# Antibody substitutions at the surface of a Chloroflexota response regulatory domain

A loop glutamate, hydrogen-bonded through its backbone to the starting antibody, marks the site on this target, a response regulatory domain-containing protein from Chloroflexota. All structures and outcomes here are computed, not measured.

Target: MSQPYAIVIEDDPQLSLIYITALQQAGFDAALDVNGDQYMTLLSAAEPDLVILDLHLPYADSGGVFDAIRAAAPKATIVVVTADFVKAKLFEGQADHVLIKPVSTGRLIRIAKAARGLE

Starting antibody Fv: VH: QVQLQQPGADLVRPGVSVKLSCKASGYTFTRYAINWVKQRPGQGLEWIGMIIIRKDDVRLSQKFKDKATLTVDKSSSTAYMQLSSPTSEDSAVYYCARMRLPPLKQNYWGQGTLVTVSA VL: DIVLTQSPASLTVSLGQRATISCRASKSVTEGFSPISEWYQQKPGQPPKLLIYRASNLASGIPARFSGSGSRTDFTLTINPVEADDVATYYCQQINENGSTFGGGTKLEIK

Predicted complex (target, then binder):
Amino acid sequence: MSQPYAIVIEDDPQLSLIYITALQQAGFDAALDVNGDQYMTLLSAAEPDLVILDLHLPYADSGGVFDAIRAAAPKATIVVVTADFVKAKLFEGQADHVLIKPVSTGRLIRIAKAARGLE
Amino acid sequence: QVQLQQPGADLVRPGVSVKLSCKASGYTFTRYAINWVKQRPGQGLEWIGMIIIRKDDVRLSQKFKDKATLTVDKSSSTAYMQLSSPTSEDSAVYYCARMRLPPLKQNYWGQGTLVTVSA
Amino acid sequence: DIVLTQSPASLTVSLGQRATISCRASKSVTEGFSPISEWYQQKPGQPPKLLIYRASNLASGIPARFSGSGSRTDFTLTINPVEADDVATYYCQQINENGSTFGGGTKLEIK
């Protein structure tokens, strides 16, 4: 059984640490794309089991990033994170989870374990 | 434990194509790209190309575009690189690698196959 | 076609001193998508070993006397202090979604 792999797309260093820590506690290896400009390289190297996508990306269109992730990793669990209730509504029904900030570590761990089938 | 197994050596006559193997174990073969790297004796590393296995998508450096062909056999978890029309310039160690698994922080390399093209 | 130029090609230092190895890309690594930059150590008869990923992050099991820095077209590997076990050849690499390139290598020797 290979270790599950996750990608985190998040520009805030405190939030990215929180997300990576939660994923690691759930047993994931995790990679970080701080500016939303390396995720295609990460997807080429390996197919992720889970992606955390923060919709606040100063240098990238989050809708375009979401579409690229779904196309490249159709089986991955995609967790969208945002403080914007309007944007959150746009991704309901498309993302596997849509979370409003602040997001608890416990909730992220539960989502990550469920993505592995460990609930 | 992840392993990439390569034959230790292959003696090749000029002009006779050779197919090098890389047997993967200890992980889900189709999830990760396999890279090929050339190193002539006493010389540096040269990236040949990669295959994104789940997509059967091959990317080659321009130098090797007409020299190397990358394929896989998914049923045996084996990657192949064929060298066409070998010359003495092709005498080298050839590595296969599963590069970069951030942030757990090891790449996995085969031990390399020493190809000797007789003059 | 991106070329990575490493300097120096050969470096001789005393035990306990600082070694500095430079890598320069022919194009900026930050334009459009940013390629991933890495550093490798290779000893004779062995495959390369990852030291630094994403320009400045220490790989698992690598001592803190290794460090990486730099951005855009210029990247540096620093070994401080140099120990006998550090005799090896060092390579920089960049990786993007379409492929990869290695630098020419730097041989480190102890005098």
């Amino acid at each position: 059984m290979s270790q599950p792999y996750a990608i985190v797309i998040e520009d805030d260093p405190q939030l990215s640490l929180i997300y990576i820590t939660a994923l690691q506690q759930a047993g994931f290896d995790a990679a970080l794309d701080v500016n939303g400009d390396q995720y295609m390289t990460l997807l080429s190297a390996a197919e992720p089991d889970l992606v955390i996508l923060d919709l606040h990306l100063p240098y990238a269109d989050s809708g375009g990033v979401f579409d690229a992730i779904r196309a490249a990793a159709p089986k991955a669990t995609i967790v969208v994170v945002t403080a914007d209730f309007v944007k959150a509504k746009l991704f309901e029904g498309q993302a596997d989870h849509v979370l409003i900030k602040p997001v608890s570590t416990g909730r992220l761990i539960r989502i990550a374990k469920a993505a592995r089938g460990l609930e | 434990q992840v392993q990439l197994q390569q034959p230790g050596a292959d003696l090749v006559r000029p002009g006779v194509s050779v197919k090098l193997s890389c047997k993967a174990s200890g992980y889900t073969f189709t999830r990760y790209a396999i890279n090929w790297v050339k190193q002539r004796p006493g010389q540096g590393l040269e990236w040949i190309g990669m295959i994104i296995i789940r997509k059967d998508d091959v990317r080659l450096s321009q130098k090797f575009k007409d020299k190397a062909t990358l394929t896989v056999d998914k049923s045996s978890s084996t990657a192949y690189m064929q060298l066409s029309s070998p010359t003495s310039e092709d005498s080298a160690v050839y590595y296969c690698a599963r590069m970069r698994l951030p942030p757990l922080k090891q790449n996995y390399w085969g031990q390399g196959t020493l190809v000797t093209v007789s003059a | 076609d991106i070329v990575l130029t490493q300097s120096p090609a050969s470096l001789t230092v005393s035990l306990g001193q600082r070694a500095t190895i430079s890598c320069r890309a022919s194009k900026s690594v930050t334009e459009g998508f940013s390629p991933i930059s890495e550093w490798y150590q290779q000893k004779p008869g062995q495959p390369p070993k990852l030291l630094i990923y994403r320009a400045s992050n220490l790989a698992s099991g690598i001592p803190a006397r290794f460090s990486g820095s730099g951005s855009r077209t210029d990247f540096t590997l620093t070994i401080n202090p140099v120990e006998a076990d550090d005799v090896a050849t060092y390579y920089c690499q960049q990786i993007n979604e379409n492929g990869s390139t290695f630098g020419g290598g730097t041989k480190l020797e102890i005098k």

Numbering is sequential along each chain. Initially, the heavy chain meets target Asp29 to Ala31, Ser44 to Glu47, Asp49 and Ala72, while the light chain covers Asp37 to Thr41 and reaches Ser44. Each variant is built from and compared with the parent, the best design so far.

## Heavy-chain Arg54Thr and Leu104Phe, light-chain Ser34Asn and Pro35Phe

This variant is probably a much weaker binder than the parent. In the parent, heavy-chain Arg54 lies against target Glu47 and hydrogen-bonds to the Ala72 backbone, while light-chain Ser34 bonds to target Asp37 and Gln38. The other two positions make little contact. The variant cannot be placed reliably, so no single substitution can be blamed.

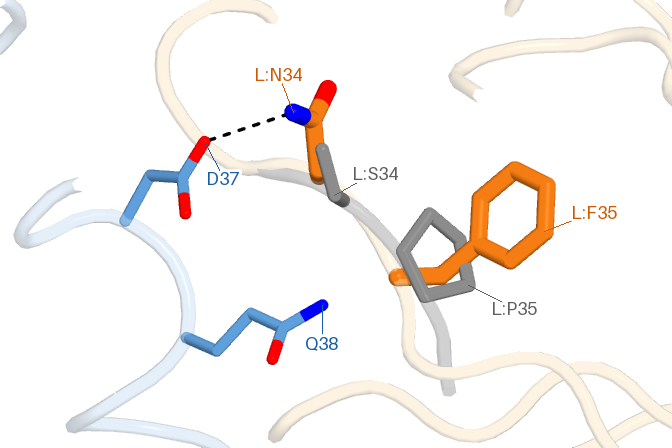
Light-chain Ser34Asn and Pro35Phe near target Asp37 and Gln38, with old side chains gray, new ones orange and target residues blue. In every panel, a dashed line is a polar contact in that particular model; the text goes by what most predictions agree on, which may be fewer bonds.

## Heavy-chain Ala33Leu and Pro102Ser, light-chain Ser34Thr and Glu97Gln

These substitutions severely compromise predicted affinity. All replace contact residues: heavy-chain Ala33 and Pro102 meet target Ala45 and Ala31, light-chain Ser34 meets Asp37, and light-chain Glu97 meets Met40, Thr41 and Ser44. No dependable arrangement emerges, leaving their individual effects unknown.

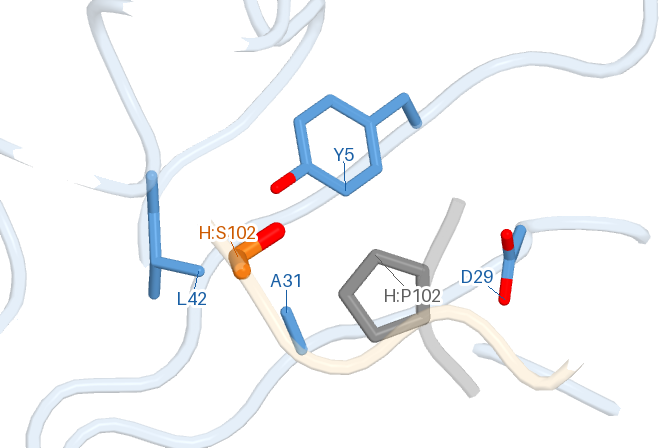
Heavy-chain Pro102Ser, laid onto the parent's pose, near target Tyr5, Asp29, Ala31 and Leu42.

## Heavy-chain Thr28Gly

In terms of predicted binding, Thr28Gly is a large step backward. This CDR-H1 threonine only grazes target Ser2, yet the variant has no well-defined binding mode. The contacts do not explain the loss, although glycine may loosen the loop.

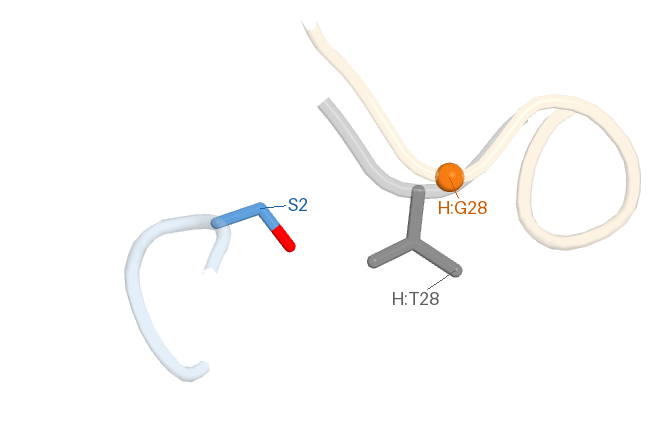
Heavy-chain Thr28Gly beside target Ser2.

## Heavy-chain Pro102Ser

Alone, Pro102Ser greatly strengthens modelled binding. Like proline, the CDR-H3 serine rests against target Ala31, but it adds a hydrogen bond to Asp29. Heavy-chain Arg100 and Arg31 gain salt bridges to target Asp29 and Glu47, respectively, and heavy-chain Ala33 settles against Ala45.

A small hydrogen-bond donor appears to suit this acidic strand position, a benefit hidden in the earlier combination. The variant becomes the parent.

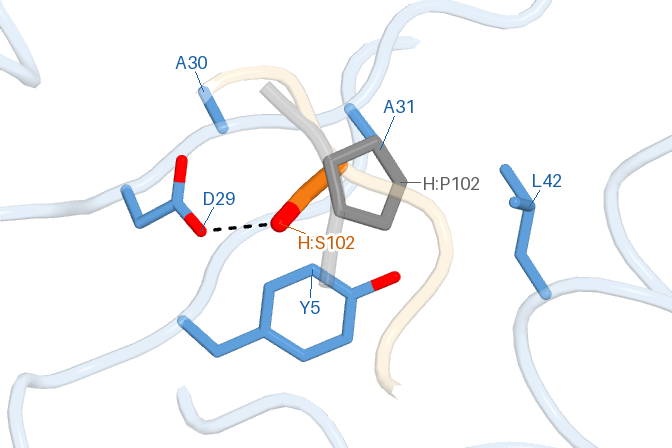
Heavy-chain Pro102Ser with target Tyr5, Asp29, Ala30, Ala31 and Leu42.

## Light-chain Ser34Asn

Ser34Asn against the parent gives a large predicted advantage to the parent. The CDR-L1 asparagine still hydrogen-bonds to target Asp37 but loses serine's backbone-to-backbone bond with it. The heavy chain also loses its salt bridge to Glu47 and contacts with Ala31 and Ala45. Disturbing this backbone pairing may unsettle the wider interface, and serine stays.

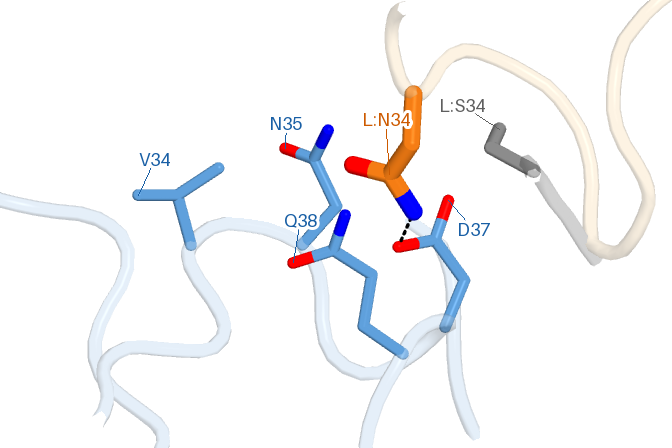
Light-chain Ser34Asn, with the parent laid onto the new pose, near target Val34, Asn35, Asp37 and Gln38.

## Heavy-chain Arg31Lys, Arg54Tyr and Leu104Lys, light-chain Glu97Pro

The variant's predicted affinity increases. Heavy-chain Tyr54, in CDR-H2, keeps arginine's bond to the target Leu43 backbone and drops the one to Ala72, while spreading its ring over Leu43, Ala46 and Glu47. Heavy-chain Lys31 retains the backbone pairing with Glu47 and the salt bridge to Asp49, though not the salt bridge to Glu47.

Heavy-chain Lys104 contacts target Asp29 less than leucine did. Light-chain Pro97 lies against Met40 and Thr41, losing a hydrogen bond to the latter. Broader nonpolar contact may outweigh the lost polar interactions, but the credit is shared. All four substitutions are carried forward.

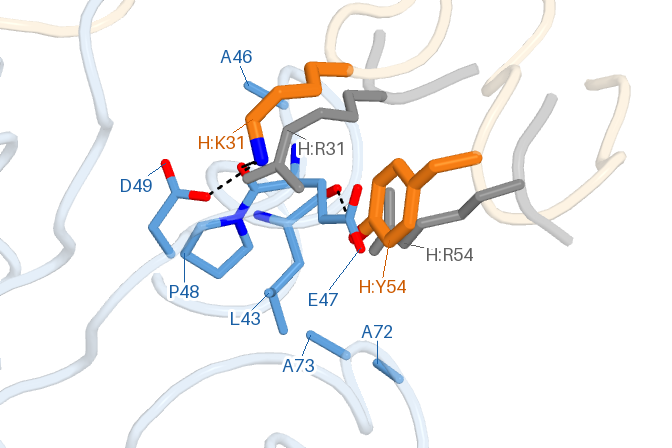
Heavy-chain Arg31Lys and Arg54Tyr near target Leu43, Ala46 to Asp49, Ala72 and Ala73.

## Heavy-chain Tyr54Arg, light-chain Asn96Thr

This variant is probably the weaker binder. The restored arginine contacts only target Glu47, giving up tyrosine's interactions with Leu43 and Ala46. Light-chain position 96 merely brushes Thr41 with either side chain. Loss of the ring is the likelier cause, though this pair does not isolate it.

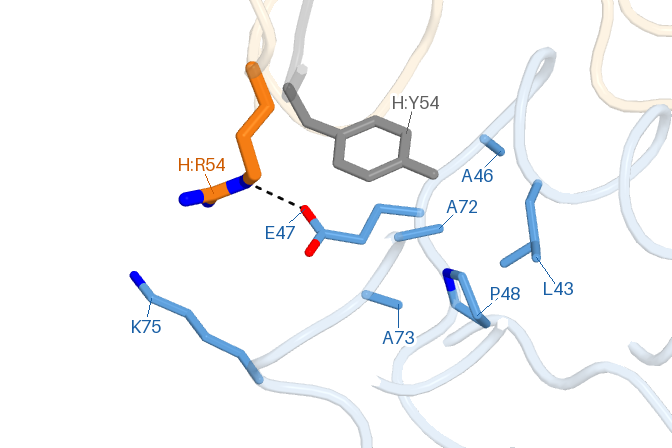
Heavy-chain Tyr54Arg near target Leu43, Ala46, Glu47, Pro48, Ala72, Ala73 and Lys75.

## Heavy-chain Tyr32Phe

Tyr32Phe spares predicted affinity without improving it. Either CDR-H1 ring sits against target Ala46, suggesting that the hydroxyl is dispensable. Heavy-chain Tyr54 gains contact with target Ala73, while light-chain Pro35 loses a hydrogen bond to Gln38. The parent is retained.

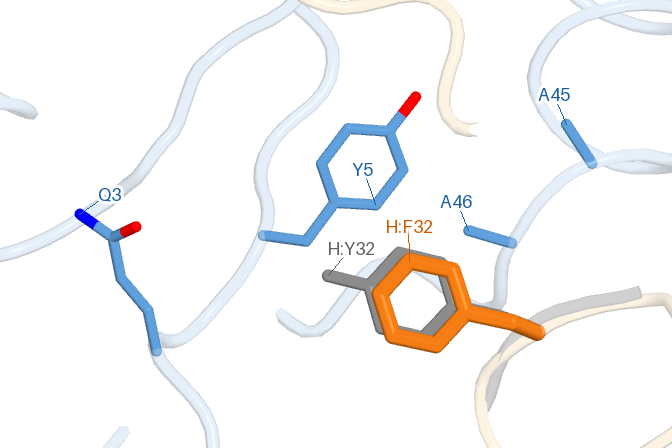
Heavy-chain Tyr32Phe with target Gln3, Tyr5, Ala45 and Ala46.

## Heavy-chain Tyr27Met, light-chain Ser34Asp

In modelled binding, this pair is neither a gain nor a loss. Heavy-chain position 27 stays peripheral, near target Ser2. Light-chain Asp34 trades a hydrogen bond for a like charge beside target Asp37 but, unlike asparagine, preserves the backbone pairing, which may be why it is tolerated. Light-chain Arg54 gains bonds to target Leu32 and Gln38 as other polar contacts lapse. Neither substitution is kept.

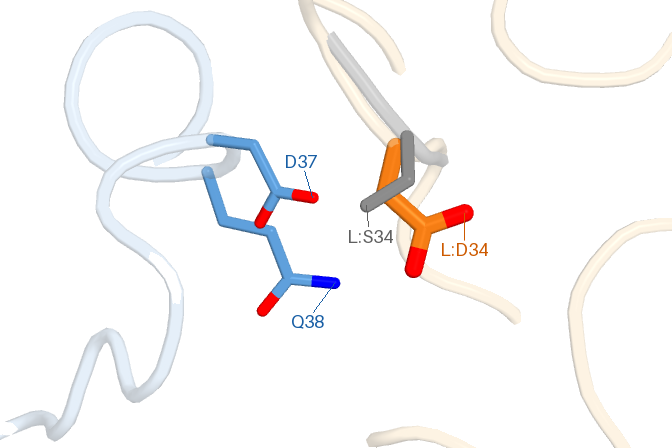
Light-chain Ser34Asp beside target Asp37 and Gln38.

## Heavy-chain Lys105Gln, light-chain Phe33Ile

Together these substitutions strengthen predicted binding. Heavy-chain Lys105 had no stable contact, whereas Gln105 hydrogen-bonds through its backbone to target Asp29, as neighbouring Lys104 now does. Heavy-chain Tyr54 and Lys55 also reach target Ala73 and Ala72.

Light-chain Ile33 gives up most of phenylalanine's contact with target Asp37, Tyr39 and Met40, and heavy-chain Arg100 loses its salt bridge to Asp29. Better seating of CDR-H3 may compensate, although the two effects are not separated. This variant becomes the parent.

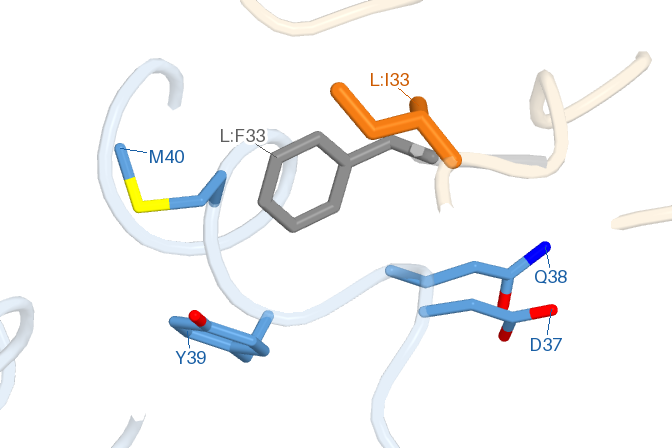
Light-chain Phe33Ile near target Asp37, Gln38, Tyr39 and Met40.

## Heavy-chain Lys31Tyr, Pro103Asn and Lys104Asn, light-chain Pro97Ile

Set against the parent, this variant is at a large predicted disadvantage. The antibody shifts, and none of the new residues holds a stable contact. Heavy-chain Lys31 had engaged target Glu47 and Asp49, heavy-chain Lys104 had met Gln3 and Asp29, and light-chain Pro97 had covered Met40 and Thr41; heavy-chain Pro103 touched only lightly. Removing two positive charges beside acidic residues may contribute, as may replacing two loop prolines.

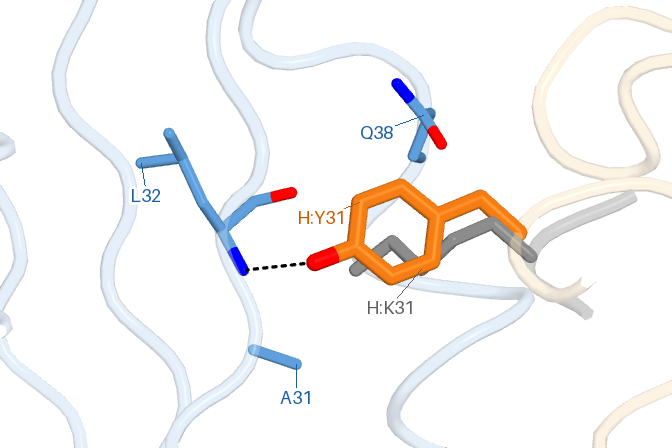
Heavy-chain Lys31Tyr, with the parent laid onto the new pose, near target Ala31, Leu32 and Gln38.

## Heavy-chain Ser102Arg

Expected affinity decreases with Ser102Arg. Arginine forms a salt bridge with target Asp29 but abandons Ala31, and heavy-chain Lys104 and Gln105 both lose their backbone bonds to Asp29. The long side chain seems to displace a hydrogen-bond network worth more than the new charge pair. Serine is retained.

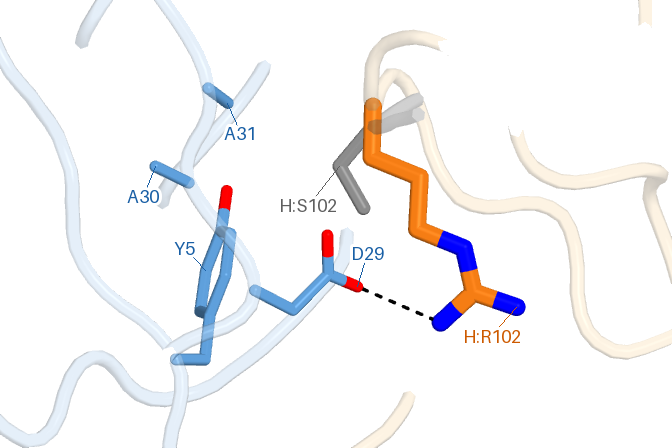
Heavy-chain Ser102Arg with target Tyr5, Asp29, Ala30 and Ala31.

## Heavy-chain Lys31Met, Ile52Ser and Tyr54Phe, light-chain Ser34Tyr

This variant is probably a far weaker binder. Heavy-chain Met31 keeps the backbone pairing with target Glu47 but cannot form the Asp49 salt bridge, and heavy-chain Ser52 largely withdraws from Ser44. Heavy-chain Phe54 still covers Ala46 and Glu47 and adds Ala45, but loses Ala73 and Leu43, including the hydrogen bond. Light-chain Tyr34 no longer holds Asp37. Several anchors weaken at once, so their shares are unresolved.

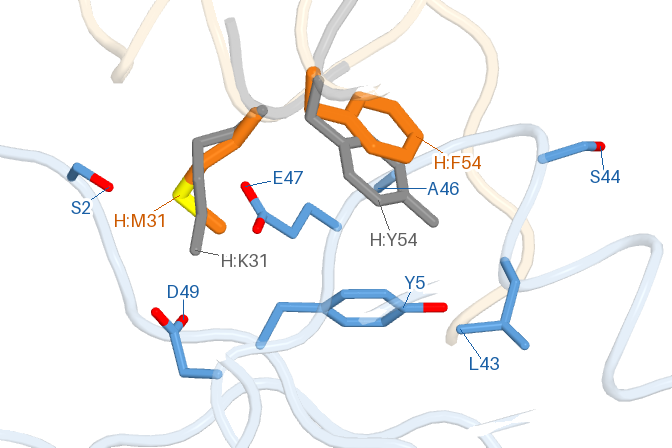
Heavy-chain Tyr54Phe and Lys31Met near target Ser2, Tyr5, Leu43, Ser44, Ala46, Glu47 and Asp49.

## Heavy-chain Tyr54Ser, Lys55Tyr, Leu101Tyr and Ser102Lys

These substitutions sharply compromise predicted affinity, and no credible docked structure results. They remove the ring over target Leu43, replace the lysine beside Ala72, enlarge the leucine that meets Thr41, Leu42 and Ala45, and lengthen the serine at Asp29. Lost contact in CDR-H2 and crowding in CDR-H3 are both plausible causes.

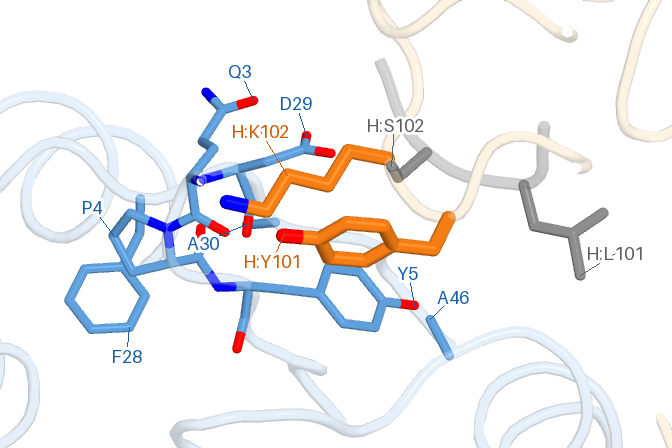
Heavy-chain Leu101Tyr and Ser102Lys, laid onto the parent's pose, near target Gln3 to Tyr5, Phe28 to Ala30, and Ala46.

## Heavy-chain Tyr54Arg

In predicted binding, Tyr54Arg alone is a step backward. Arginine hydrogen-bonds to the target backbone at Leu43 and Ala72 and still touches Glu47, but loses tyrosine's nonpolar contact with Leu43, Ala46 and Ala73. CDR-H3 also loses interactions with target Asp29, Ala31 and Thr41. This isolated reversion suggests that the ring's coverage is worth more than an extra hydrogen bond, and tyrosine stays.

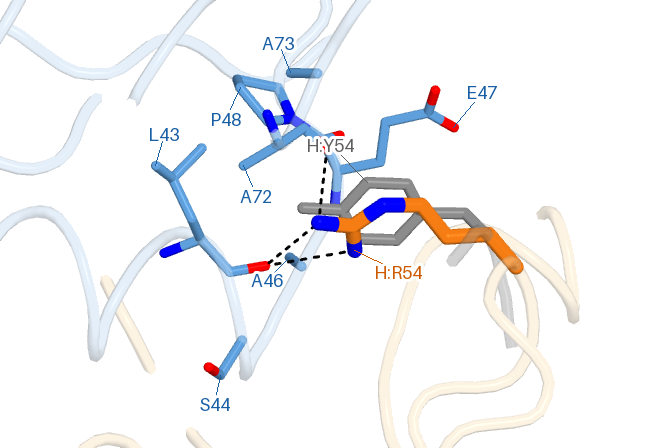
Heavy-chain Tyr54Arg near target Leu43, Ser44, Ala46, Glu47, Pro48, Ala72 and Ala73.

## The resulting design

The best design carries heavy-chain Arg31Lys, Arg54Tyr, Pro102Ser, Leu104Lys and Lys105Gln with light-chain Phe33Ile and Glu97Pro. Its interface is modelled confidently, and it is predicted to bind far better than the starting antibody.

Final Fv: VH: QVQLQQPGADLVRPGVSVKLSCKASGYTFTKYAINWVKQRPGQGLEWIGMIIIYKDDVRLSQKFKDKATLTVDKSSSTAYMQLSSPTSEDSAVYYCARMRLSPKQQNYWGQGTLVTVSA VL: DIVLTQSPASLTVSLGQRATISCRASKSVTEGISPISEWYQQKPGQPPKLLIYRASNLASGIPARFSGSGSRTDFTLTINPVEADDVATYYCQQINPNGSTFGGGTKLEIK

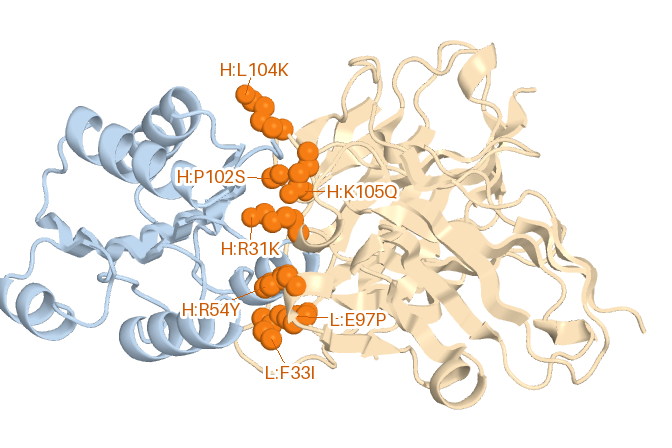
The final complex, with the target pale blue, the antibody pale orange and side chains that differ from the start as orange spheres.

## What the target wants from a binder

At target Asp29, the predictions favor a small hydrogen-bonding serine at heavy-chain 102, with backbone bonds from positions 104 and 105. Over target Leu43, Ala46, Glu47 and Ala73, they favor tyrosine at heavy-chain 54. Both preferences rest on single substitutions.

The favored designs also keep backbone pairings from heavy-chain 31 to target Glu47, heavy-chain 33 to Ala45 and light-chain 34 to Asp37. The last is compatible with serine and apparently aspartate. Heavy-chain 32 accepts either tyrosine or phenylalanine against Ala46. A positive side chain at heavy-chain 31 faces Asp49, while heavy-chain Leu101 and light-chain Pro97 cover the target helix around Thr41, although these choices are not tested individually.

The predictions disfavor glycine at heavy-chain 28, asparagine at light-chain 34, and arginine in place of heavy-chain Tyr54 or Ser102. Despite its acidic residues, this site appears to reward close fit and backbone hydrogen bonds more than added positive charge.